Client: The target is a GDSL-like lipase/acylhydrolase from Streptococcus: MEIRKHDRIVFFGDSITEWGCDKSNPDSLGHGYVSIVAADLLDRSPELELHFYNRGVGGDKVQDLLNRVGDCLSCQPDAVILMVGINYVWHLVGKDGFAS

The starting antibody Fv, numbered sequentially along each chain, is: VH: QVQLVQSGAEVKKPGSSVKVSCKASGYTGTNLRIHWVRQAPGQGLEWIGYILISFGYTEYNQNFKDKATITADESTNTAYMELSSLRSEDTAFYFCARFHSALDYWGQGTTVTVSS VL: DIQLTQSPSSLSASVGDRVTMSCKSSQSLYHTTNKVSYLAWYQQKPGKAPKLLIYWADRLESGVPSRFSGSGSGTDFTLTISSLQPEDIATYYCHQNRYGNTFGGGTKLEIK

This is the structural model for those sequences.
């Protein structure tokens, strides 16, 4: 798995992913792990100029995420970081794609 | 270097349909994202829609939802756009383009001519 | 739906001139977290596909001559050619990808 120049990274998940997001501003990353991971990636590889999107929704379960996968994919991601409940999965959209 | 090669020019009668292909080669990156753009003779560029090839996920300009159908074959890195119920006003150049930051690589264009 | 308005619709200038053209968006294209505006500029010569010049409002695409530059943020954007060359005869389009996708109407550039 490799993050590349100008990759678009979408965080998708439940309340832990949404935590602290400004509901009036879809650009918000919130104040939880999403903002920490985004800042770390930018600090480690500023030359890649990565772009970040938060599509977390509080209370969502796996089926709810499946029903709204369009909210994630409409960001045209290169990578998706999925977190549901206390478990999470790092998934980069590349040769294997999101569905793998 | 990414290259997008489109299928050849088409001459069609009103009421028929046409399917334009866009084959990507030299792609080494993430999910291939292909947009389709129309340009009527002497007119500007008009966005039709896009596909995320690995997901089959599409978005359309509202004006083209009943006209265009975008599909893909991931195994060949080829996107397709089908135009249905052709009318003379569908006569145009049709371009495909890859999205990464912006529309950075463009196909050569496919002329579709609709005449009786 | 976002509207992009380009002005002027046509423009004539001499070789060596500084040329500017405008693109205005009906809504802000600025992303407050990613800190860029999702606005691109394309050059299209007759009978050819468009060519990307500028992405994210002010980033020069690789291989594009440095006489091209983009500026602006939010709703008002400018493409500048610092010293016009004969090969710059083209129509120039802006394009936004923050909320769906929209092209501007174009600015046709001619050499006097």
């Amino acid at each position: 798995m490799e993050i590349r120049k100008h990759d678009r990274i979408v965080f998708f998940g439940d309340s832990i992913t949404e935590w602290g997001c400004d509901k009036s501003n879809p650009d918000s990353l919130g104040h939880g792990y999403v903002s920490i991971v985004a800042a770390d990636l930018l600090d480690r590889s500023p030359e890649l100029e990565l772009h970040f999107y938060n599509r977390g929704v509080g209370g969502d379960k796996v089926q709810d995420l499946l029903n709204r996968v369009g909210d994630c994919l409409s960001c045209q991601p290169d990578a998706v970081i999925l977190m549901v409940g206390i478990n999470y999965v790092w998934h980069l959209v590349g040769k294997d794609g999101f569905a793998s | 270097q990414v290259q997008l090669v489109q299928s050849g020019a088409e001459v069609k009668k009103p009421g028929s349909s046409v399917k334009v292909s866009c084959k990507a080669s030299g792609y080494t990156g993430t999910n291939l994202r292909i947009h389709w753009v129309r340009q009527a003779p002497g007119q500007g560029l008009e966005w039709i829609g896009y596909i995320l090839i690995s997901f089959g996920y599409t978005e359309y300009n509202q004006n083209f939802k009943d006209k265009a159908t975008i599909t893909a074959d991931e195994s060949t890195n080829t996107a397709y756009m089908e135009l249905s119920s052709l009318r003379s006003e569908d006569t145009a150049f049709y371009f495909c383009a890859r999205f990464h930051s912006a529309l950075d690589y463009w196909g050569q264009g496919t002329t579709v001519t609709v005449s009786s | 739906d976002i509207q992009l308005t380009q002005s002027p619709s046509s423009l004539s200038a001499s070789v060596g001139d500084r040329v500017t053209m405008s693109c205005k968006s009906s809504q802000s294209l600025y992303h407050t977290t990613n800190k860029v505006s999702y606005l691109a500029w394309y050059q299209q010569k007759p009978g050819k596909a468009p060519k990307l010049l500028i992405y994210w409002a002010d980033r020069l695409e690789s291989g594009v001559p440095s006489r091209f530059s983009g500026s602006g943020s939010g709703t008002d954007f400018t493409l500048t050619i610092s010293s016009l060359q004969p090969e710059d005869i083209a129509t120039y389009y802006c394009h936004q990808n923050r909320y769906g996708n929209t092209f501007g109407g174009g600015t046709k550039l001619e050499i006097k």

Consultant: Every structure and binding effect here is a computer prediction, not a measurement.

Client: Round one makes heavy Y57D and light T33P. Heavy Tyr57 rests on target Gly70, Leu73 and Ser74; light Thr33 touches target Leu29 and hydrogen-bonds to the Asp27 backbone. Which way does affinity move?

Consultant: Sharply downward, in the prediction, with no reliable pose. Aspartate may suit the leucine patch poorly, or proline may distort the loop.

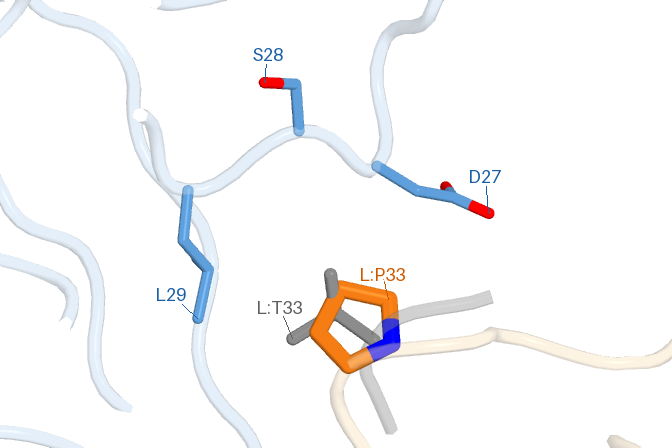
Light T33P beside target Asp27, Ser28 and Leu29, with the old side chain gray, the new one orange and the target blue. Here and below, any dashes link polar atoms that lie close in one sampled model; the text counts only contacts that most of the models share.

Client: Would heavy T30S with heavy Y50F hurt? Heavy Thr30 grazes target Arg4, Val93 and Gly94, and heavy Tyr50 lies against target Gln76.

Consultant: No, they should help, and this becomes the reference. Heavy Ser30 only brushes Arg4, heavy Phe50 keeps Gln76, and heavy Glu59 takes over target Ser74 from heavy Tyr57. The tyrosine hydroxyl looks dispensable, but neither replacement can be credited alone.

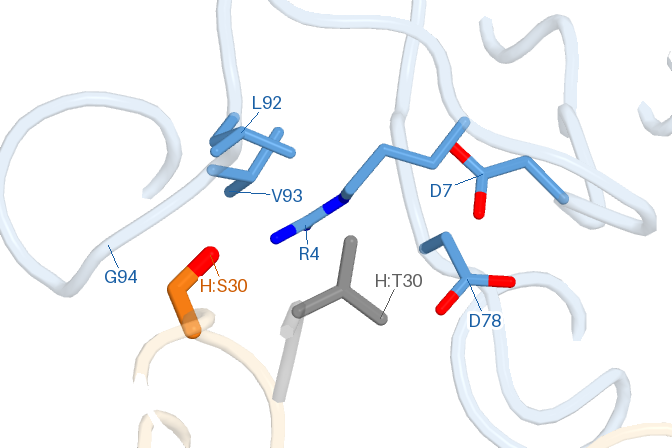
Heavy T30S near target Arg4, Val93 and Gly94.

Client: What's the verdict on heavy F55Y? The phenylalanine contacts target Leu73 and Gly94.

Consultant: Indifferent: no real predicted change, so the reference stays. Tyrosine keeps Leu73, and its hydroxyl finds no partner here.

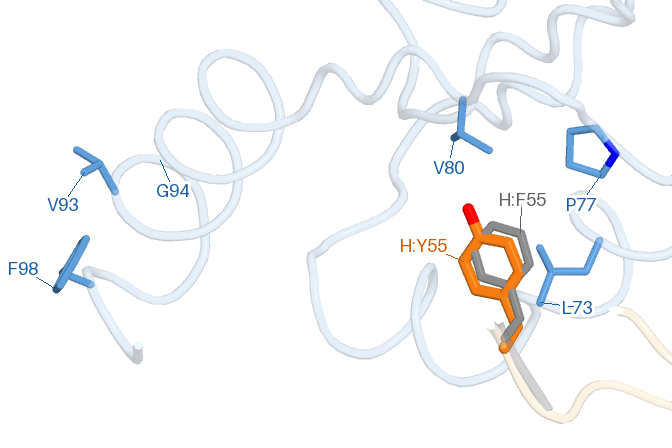
Heavy F55Y among target Leu73, Val93 and Gly94.

Client: Where do heavy F55G, heavy S101M and light Y38A take affinity? Heavy Phe55 covers target Leu73 and Gly94, heavy Ser101 hydrogen-bonds to target His6, and light Tyr38 to target His51 and Tyr53.

Consultant: Likely far down, and the placement is uncertain. Removing two rings and both hydrogen-bonding hydroxyls probably strips away too much.

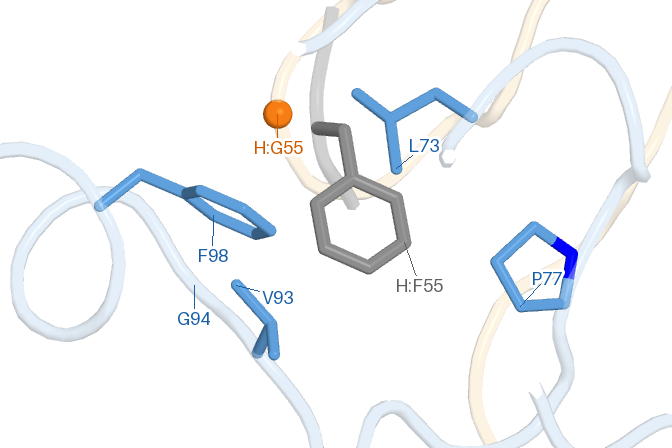
Heavy F55G laid onto the earlier design's pose, near target Leu73 and Gly94.

Client: Would heavy Y57A, light H31Y and light Y38R hurt? Heavy Tyr57 covers target Gly70 and Leu73, light His31 meets target Asp27 and Tyr53, and light Tyr38 bonds to target His51 and Tyr53.

Consultant: Yes, they're predicted to hurt badly, leaving no dependable complex. Alanine offers little packing surface and arginine poorly mimics tyrosine, though any of the three could be responsible.

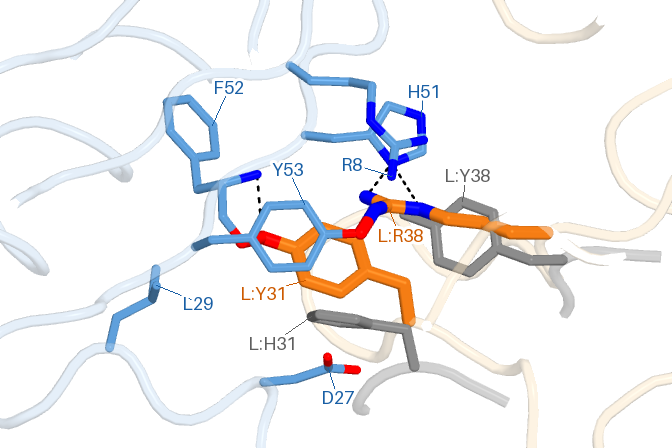
Light Y38R and light H31Y around target Asp27, His51 and Tyr53.

Client: What's the verdict on heavy H35L, heavy F50T and light T32Y? Heavy His35 hydrogen-bonds to target Gln76, heavy Phe50 leans on it, and light Thr32 bonds to target Asn25 and, through its backbone, Asp27.

Consultant: Unfavorable: weaker predicted binding. Both new heavy residues hardly reach Gln76, and light Tyr32 loses Asn25. New packing nearby, including heavy Phe55 on target Pro77, apparently cannot compensate.

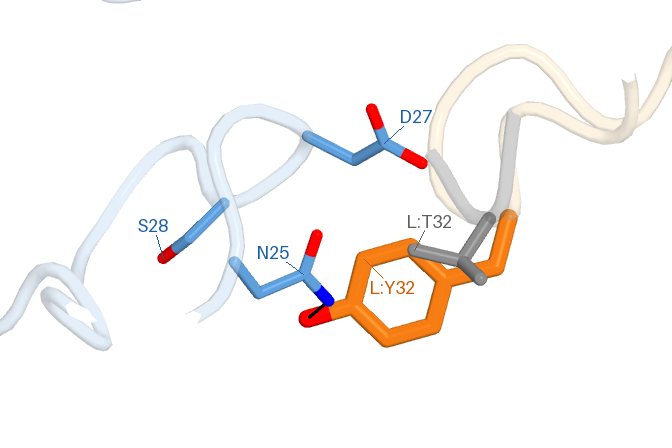
Light T32Y beside target Asn25, Asp27 and Ser28.

Client: Which direction for heavy F50Y with light H31S? Heavy Phe50 sits on target Gln76, and light His31 on target Asp27 and Tyr53.

Consultant: Downward; affinity likely drops. Heavy Tyr50 gains a hydrogen bond to the target Ser74 backbone, and light Ser31 gains one to Asp27. But the serine misses Tyr53 and light Thr32 loses both its bonds, which may outweigh the gains.

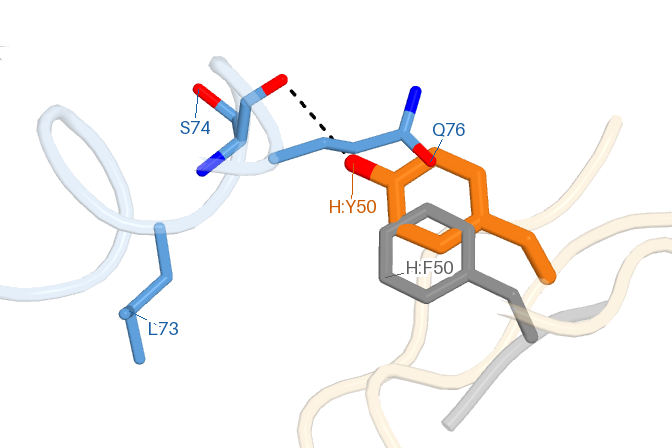
Heavy F50Y beside target Leu73, Ser74 and Gln76.

Client: Would heavy F55L and heavy F99L hurt? The first ring touches target Leu73 and Gly94, the second target Arg8 and Gln76.

Consultant: No, likely no real effect, and the reference stands. Heavy Leu55 packs against target Leu73 and Val93, while heavy Leu99 keeps Gln76 without Arg8. Nonpolar bulk seems sufficient here.

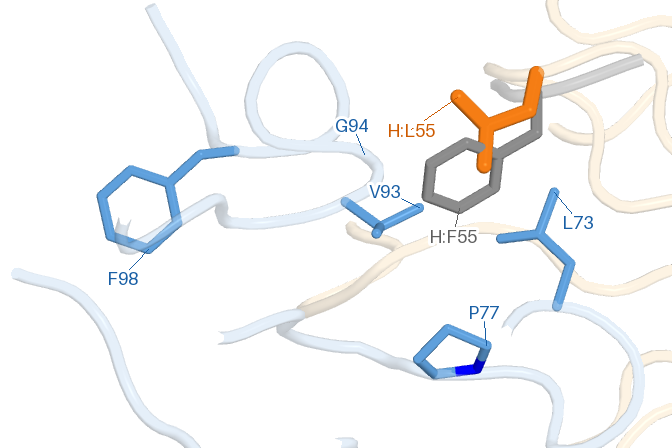
Heavy F55L near target Leu73, Val93 and Gly94.

Client: And the verdict on heavy G29W, heavy F99N and light Y38K? Heavy Gly29 skims target Arg4, heavy Phe99 meets target Arg8 and Gln76, and light Tyr38 holds target His51 and Tyr53.

Consultant: Very unfavorable: much weaker predicted binding, with no trustworthy pose. Tryptophan may crowd the loop, while two packing rings give way to polar side chains.

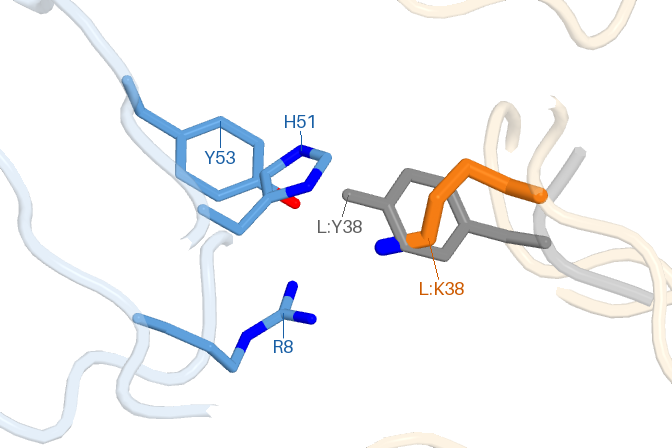
Light Y38K near target Arg8, His51 and Tyr53.

Client: Which way does heavy R33Y shift affinity? The arginine forms a salt bridge with target Asp78, packs against Gln76 and bonds to its backbone, and lies near target Arg8.

Consultant: Upward; affinity likely rises, making this the reference. Tyrosine lies against target Gln76 and Pro77 and hydrogen-bonds to the Pro77 backbone. Heavy Asn31 picks up Asp78, and heavy Leu52 shifts to target Val93. Relief of repulsion from Arg8, plus the ring's packing, plausibly repays the lost salt bridge.

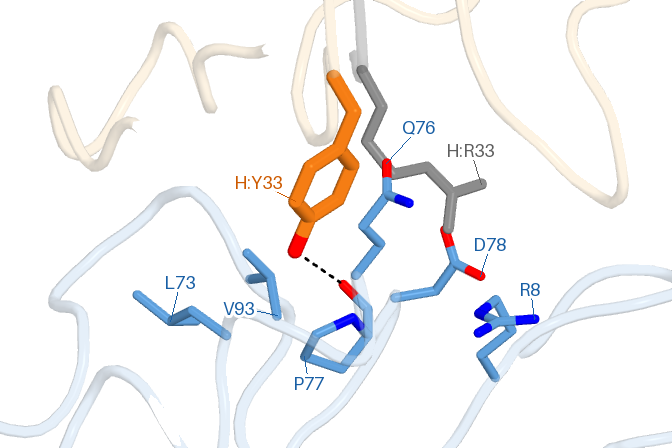
Heavy R33Y among target Arg8, Gln76, Pro77 and Asp78.

Client: Would light T33A hurt? The threonine bonds to the target Asp27 backbone and touches Leu29.

Consultant: No, the prediction is about level, and the reference is unchanged. Alanine retains Leu29, so that hydrogen bond seems to contribute little.

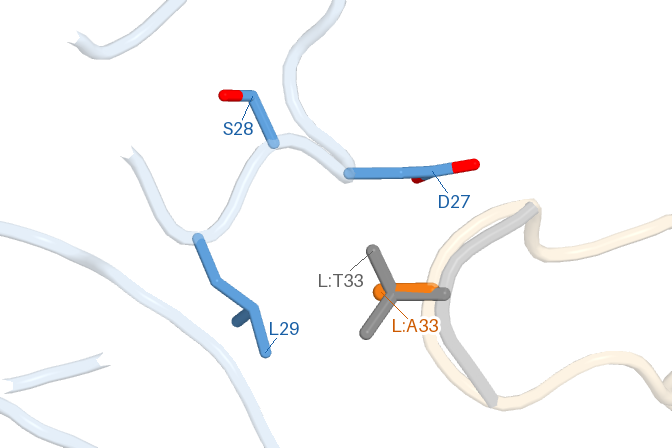
Light T33A beside target Asp27, Ser28 and Leu29.

Client: What's the verdict on light Y30H, light N34T and light R98K? Light Tyr30 grazes target Asp27, light Arg98 pairs with its charge, and light Asn34 touches target His51 and bonds to the Phe52 backbone.

Consultant: Strongly unfavorable in the prediction, with no settled pose. Shorter, branched threonine may miss that backbone bond, but the replacements aren't separated.

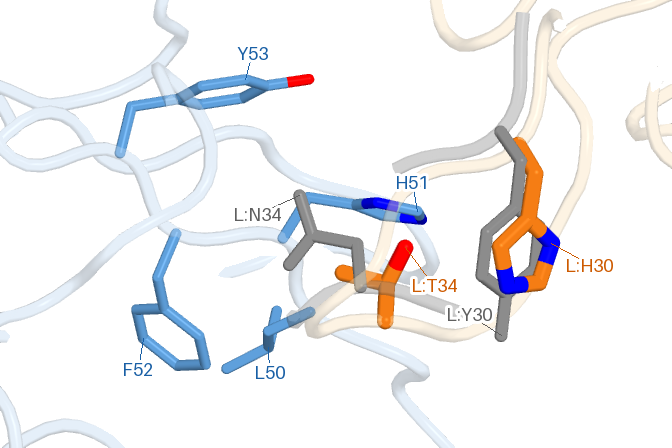
Light N34T and light Y30H, with target His51, Phe52 and Tyr53.

Client: Which direction for heavy F50Q and heavy Y57T? Heavy Phe50 rests on target Gln76, and heavy Tyr57 on target Gly70 and Leu73.

Consultant: Steeply downward, as modelled. Heavy Gln50 still meets Gln76, but heavy Thr57 keeps only Leu73. Broad rings probably cover this surface better than smaller polar groups.

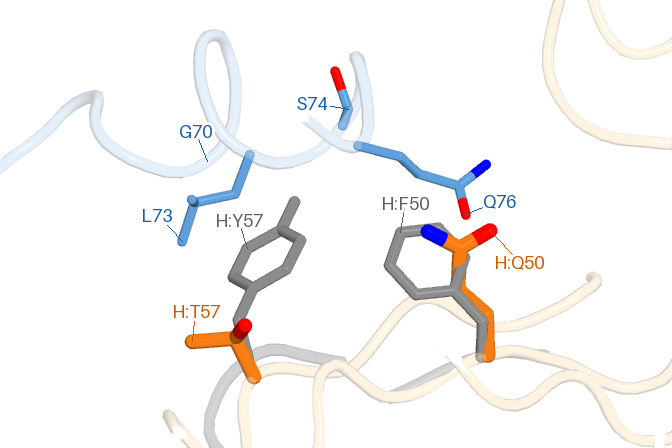
Heavy Y57T and heavy F50Q against target Gly70, Leu73 and Gln76.

Client: Would heavy H35L hurt on its own? The histidine hydrogen-bonds to target Gln76.

Consultant: Yes, it's predicted to hurt. Leucine cannot make that bond and scarcely touches Gln76. Although light Asn101 now bonds to that glutamine, the histidine seems the better partner.

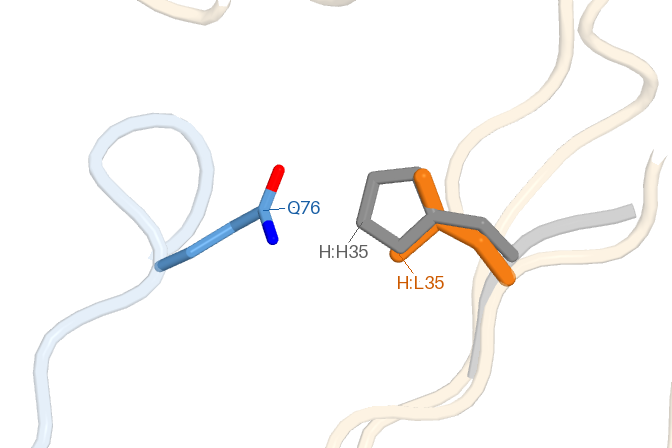
Heavy H35L beside target Gln76.

Client: What's the verdict on heavy F55L, heavy Y57H and light H31Y? Heavy Phe55 now touches target Leu73 and Gly97, heavy Tyr57 target Gly70 and Leu73, and light His31 target Asp27 and Tyr53.

Consultant: Unfavorable: far weaker predicted binding. Heavy Leu55 only skims Leu73, yet the other two keep their partners, and light Tyr31 adds a bond to the target Phe52 backbone. The contacts don't explain so large a drop.

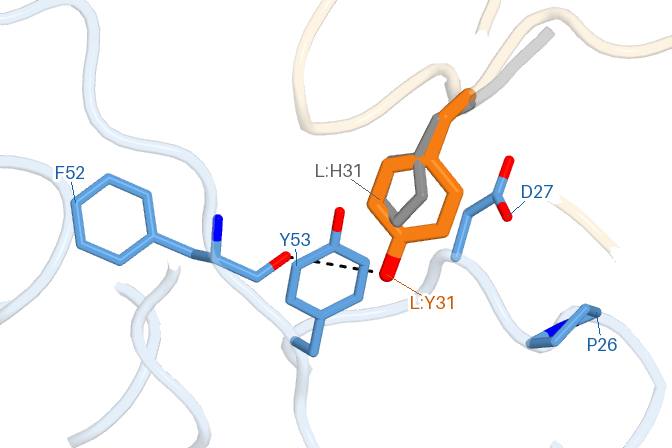
Light H31Y near target Asp27, Phe52 and Tyr53.

Client: Where does light N34Y take affinity? The asparagine rests on target His51 and bonds to the Phe52 backbone.

Consultant: Far downward, by prediction. Tyrosine keeps both contacts and adds packing on Phe52, but light His31 loses target Tyr53, and light Thr32 and Thr33 lose their bonds to target Asp27. The larger ring probably displaces its own loop.

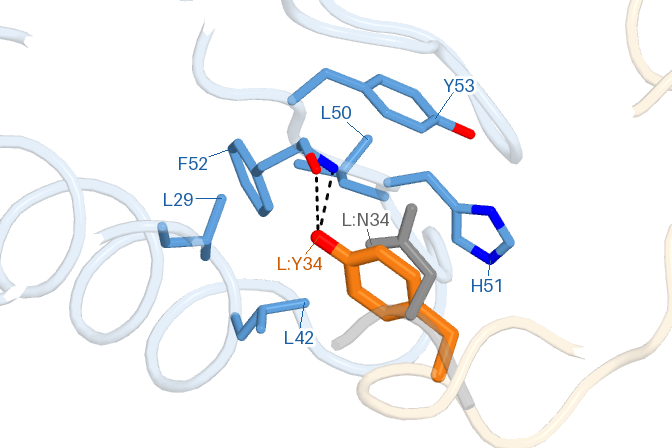
Light N34Y near target His51, Phe52 and Tyr53.

Client: Would heavy F55Y, light T33A and light R98K together hurt? Heavy Phe55 contacts target Leu73 and Gly97, light Thr33 target Asp27 and Leu29, and light Arg98 forms a salt bridge with Asp27.

Consultant: No, they should help, and this becomes the reference. Heavy Tyr55 hydrogen-bonds to target His91 and the Gly94 backbone, packing against Val93 and Gly94. Light Ala33 keeps Leu29, and light Lys98 keeps the salt bridge. The tyrosine's bonds may matter, but F55Y and T33A each looked neutral earlier, so the credit stays shared.

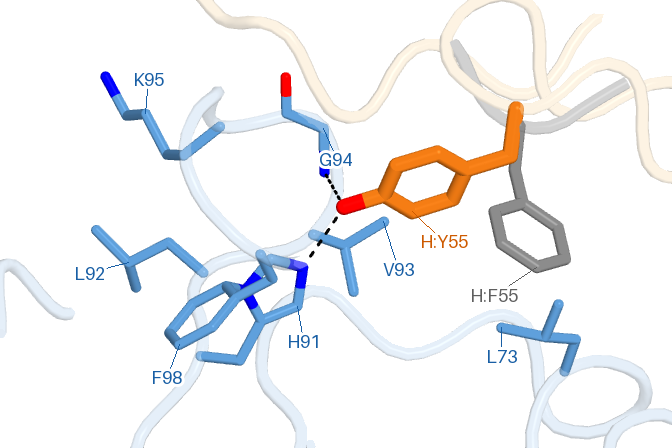
Heavy F55Y among target His91, Val93 and Gly94.

Client: What's the verdict on light Y30E with light H31Y? Light Tyr30 brushes target Asp27, and light His31 lies against Asp27 and Tyr53.

Consultant: Unfavorable: much weaker predicted binding and no convincing pose. Glutamate may repel Asp27, and tyrosine may crowd the loop.

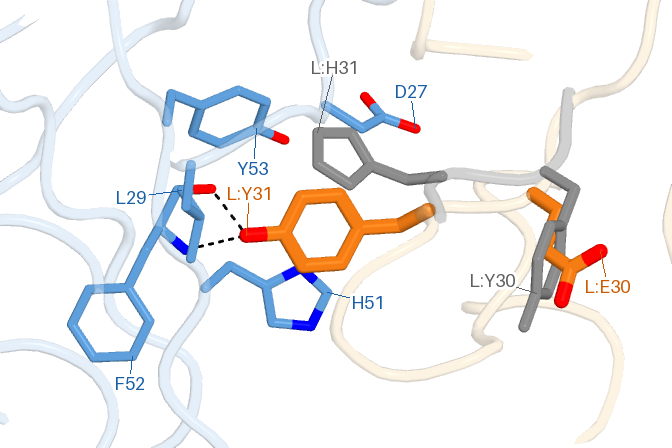
Light H31Y and light Y30E around target Asp27, His51 and Tyr53.

Client: Which design comes out best overall?

Consultant: The one carrying heavy T30S, R33Y, Y50F and F55Y with light T33A and R98K. It is predicted to bind far better than the start, with a confidently modelled interface: VH: QVQLVQSGAEVKKPGSSVKVSCKASGYTGSNLYIHWVRQAPGQGLEWIGFILISYGYTEYNQNFKDKATITADESTNTAYMELSSLRSEDTAFYFCARFHSALDYWGQGTTVTVSS VL: DIQLTQSPSSLSASVGDRVTMSCKSSQSLYHTANKVSYLAWYQQKPGKAPKLLIYWADRLESGVPSRFSGSGSGTDFTLTISSLQPEDIATYYCHQNKYGNTFGGGTKLEIK

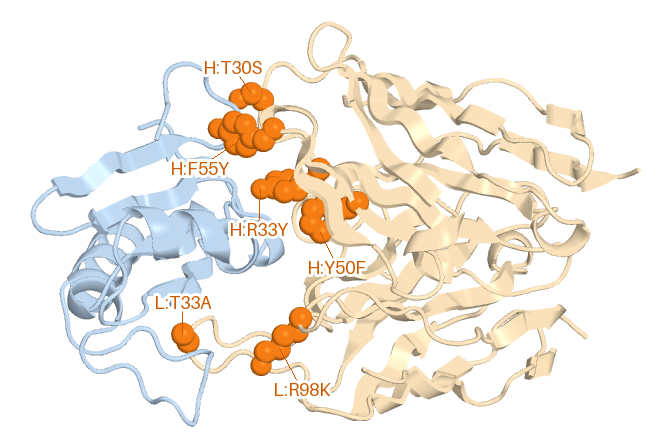
The final complex, target pale blue and binder pale orange, with side chains that differ from the start as orange spheres.

Client: So what does this target want from a binder?

Consultant: Around target Gln76 and Pro77, the predictions favor a hydrogen-bonding histidine at heavy 35, phenylalanine at heavy 50, and tyrosine at heavy 33 instead of a positive charge near target Arg8. They favor tyrosine at heavy 57 over target Leu73, and nonpolar bulk at heavy 55 and 99, with tyrosine at 55 able to reach target His91.

Along target Asp27 and His51 to Tyr53, they favor histidine at light 31, compact asparagine at light 34, tyrosine at light 38 and a positive charge at light 98. Light 33 tolerates alanine.

The clearest things to avoid are leucine at heavy 35 and tyrosine at light 34. Every replacement of heavy Tyr57, light His31 or light Tyr38 also accompanies a predicted loss, though always alongside other changes.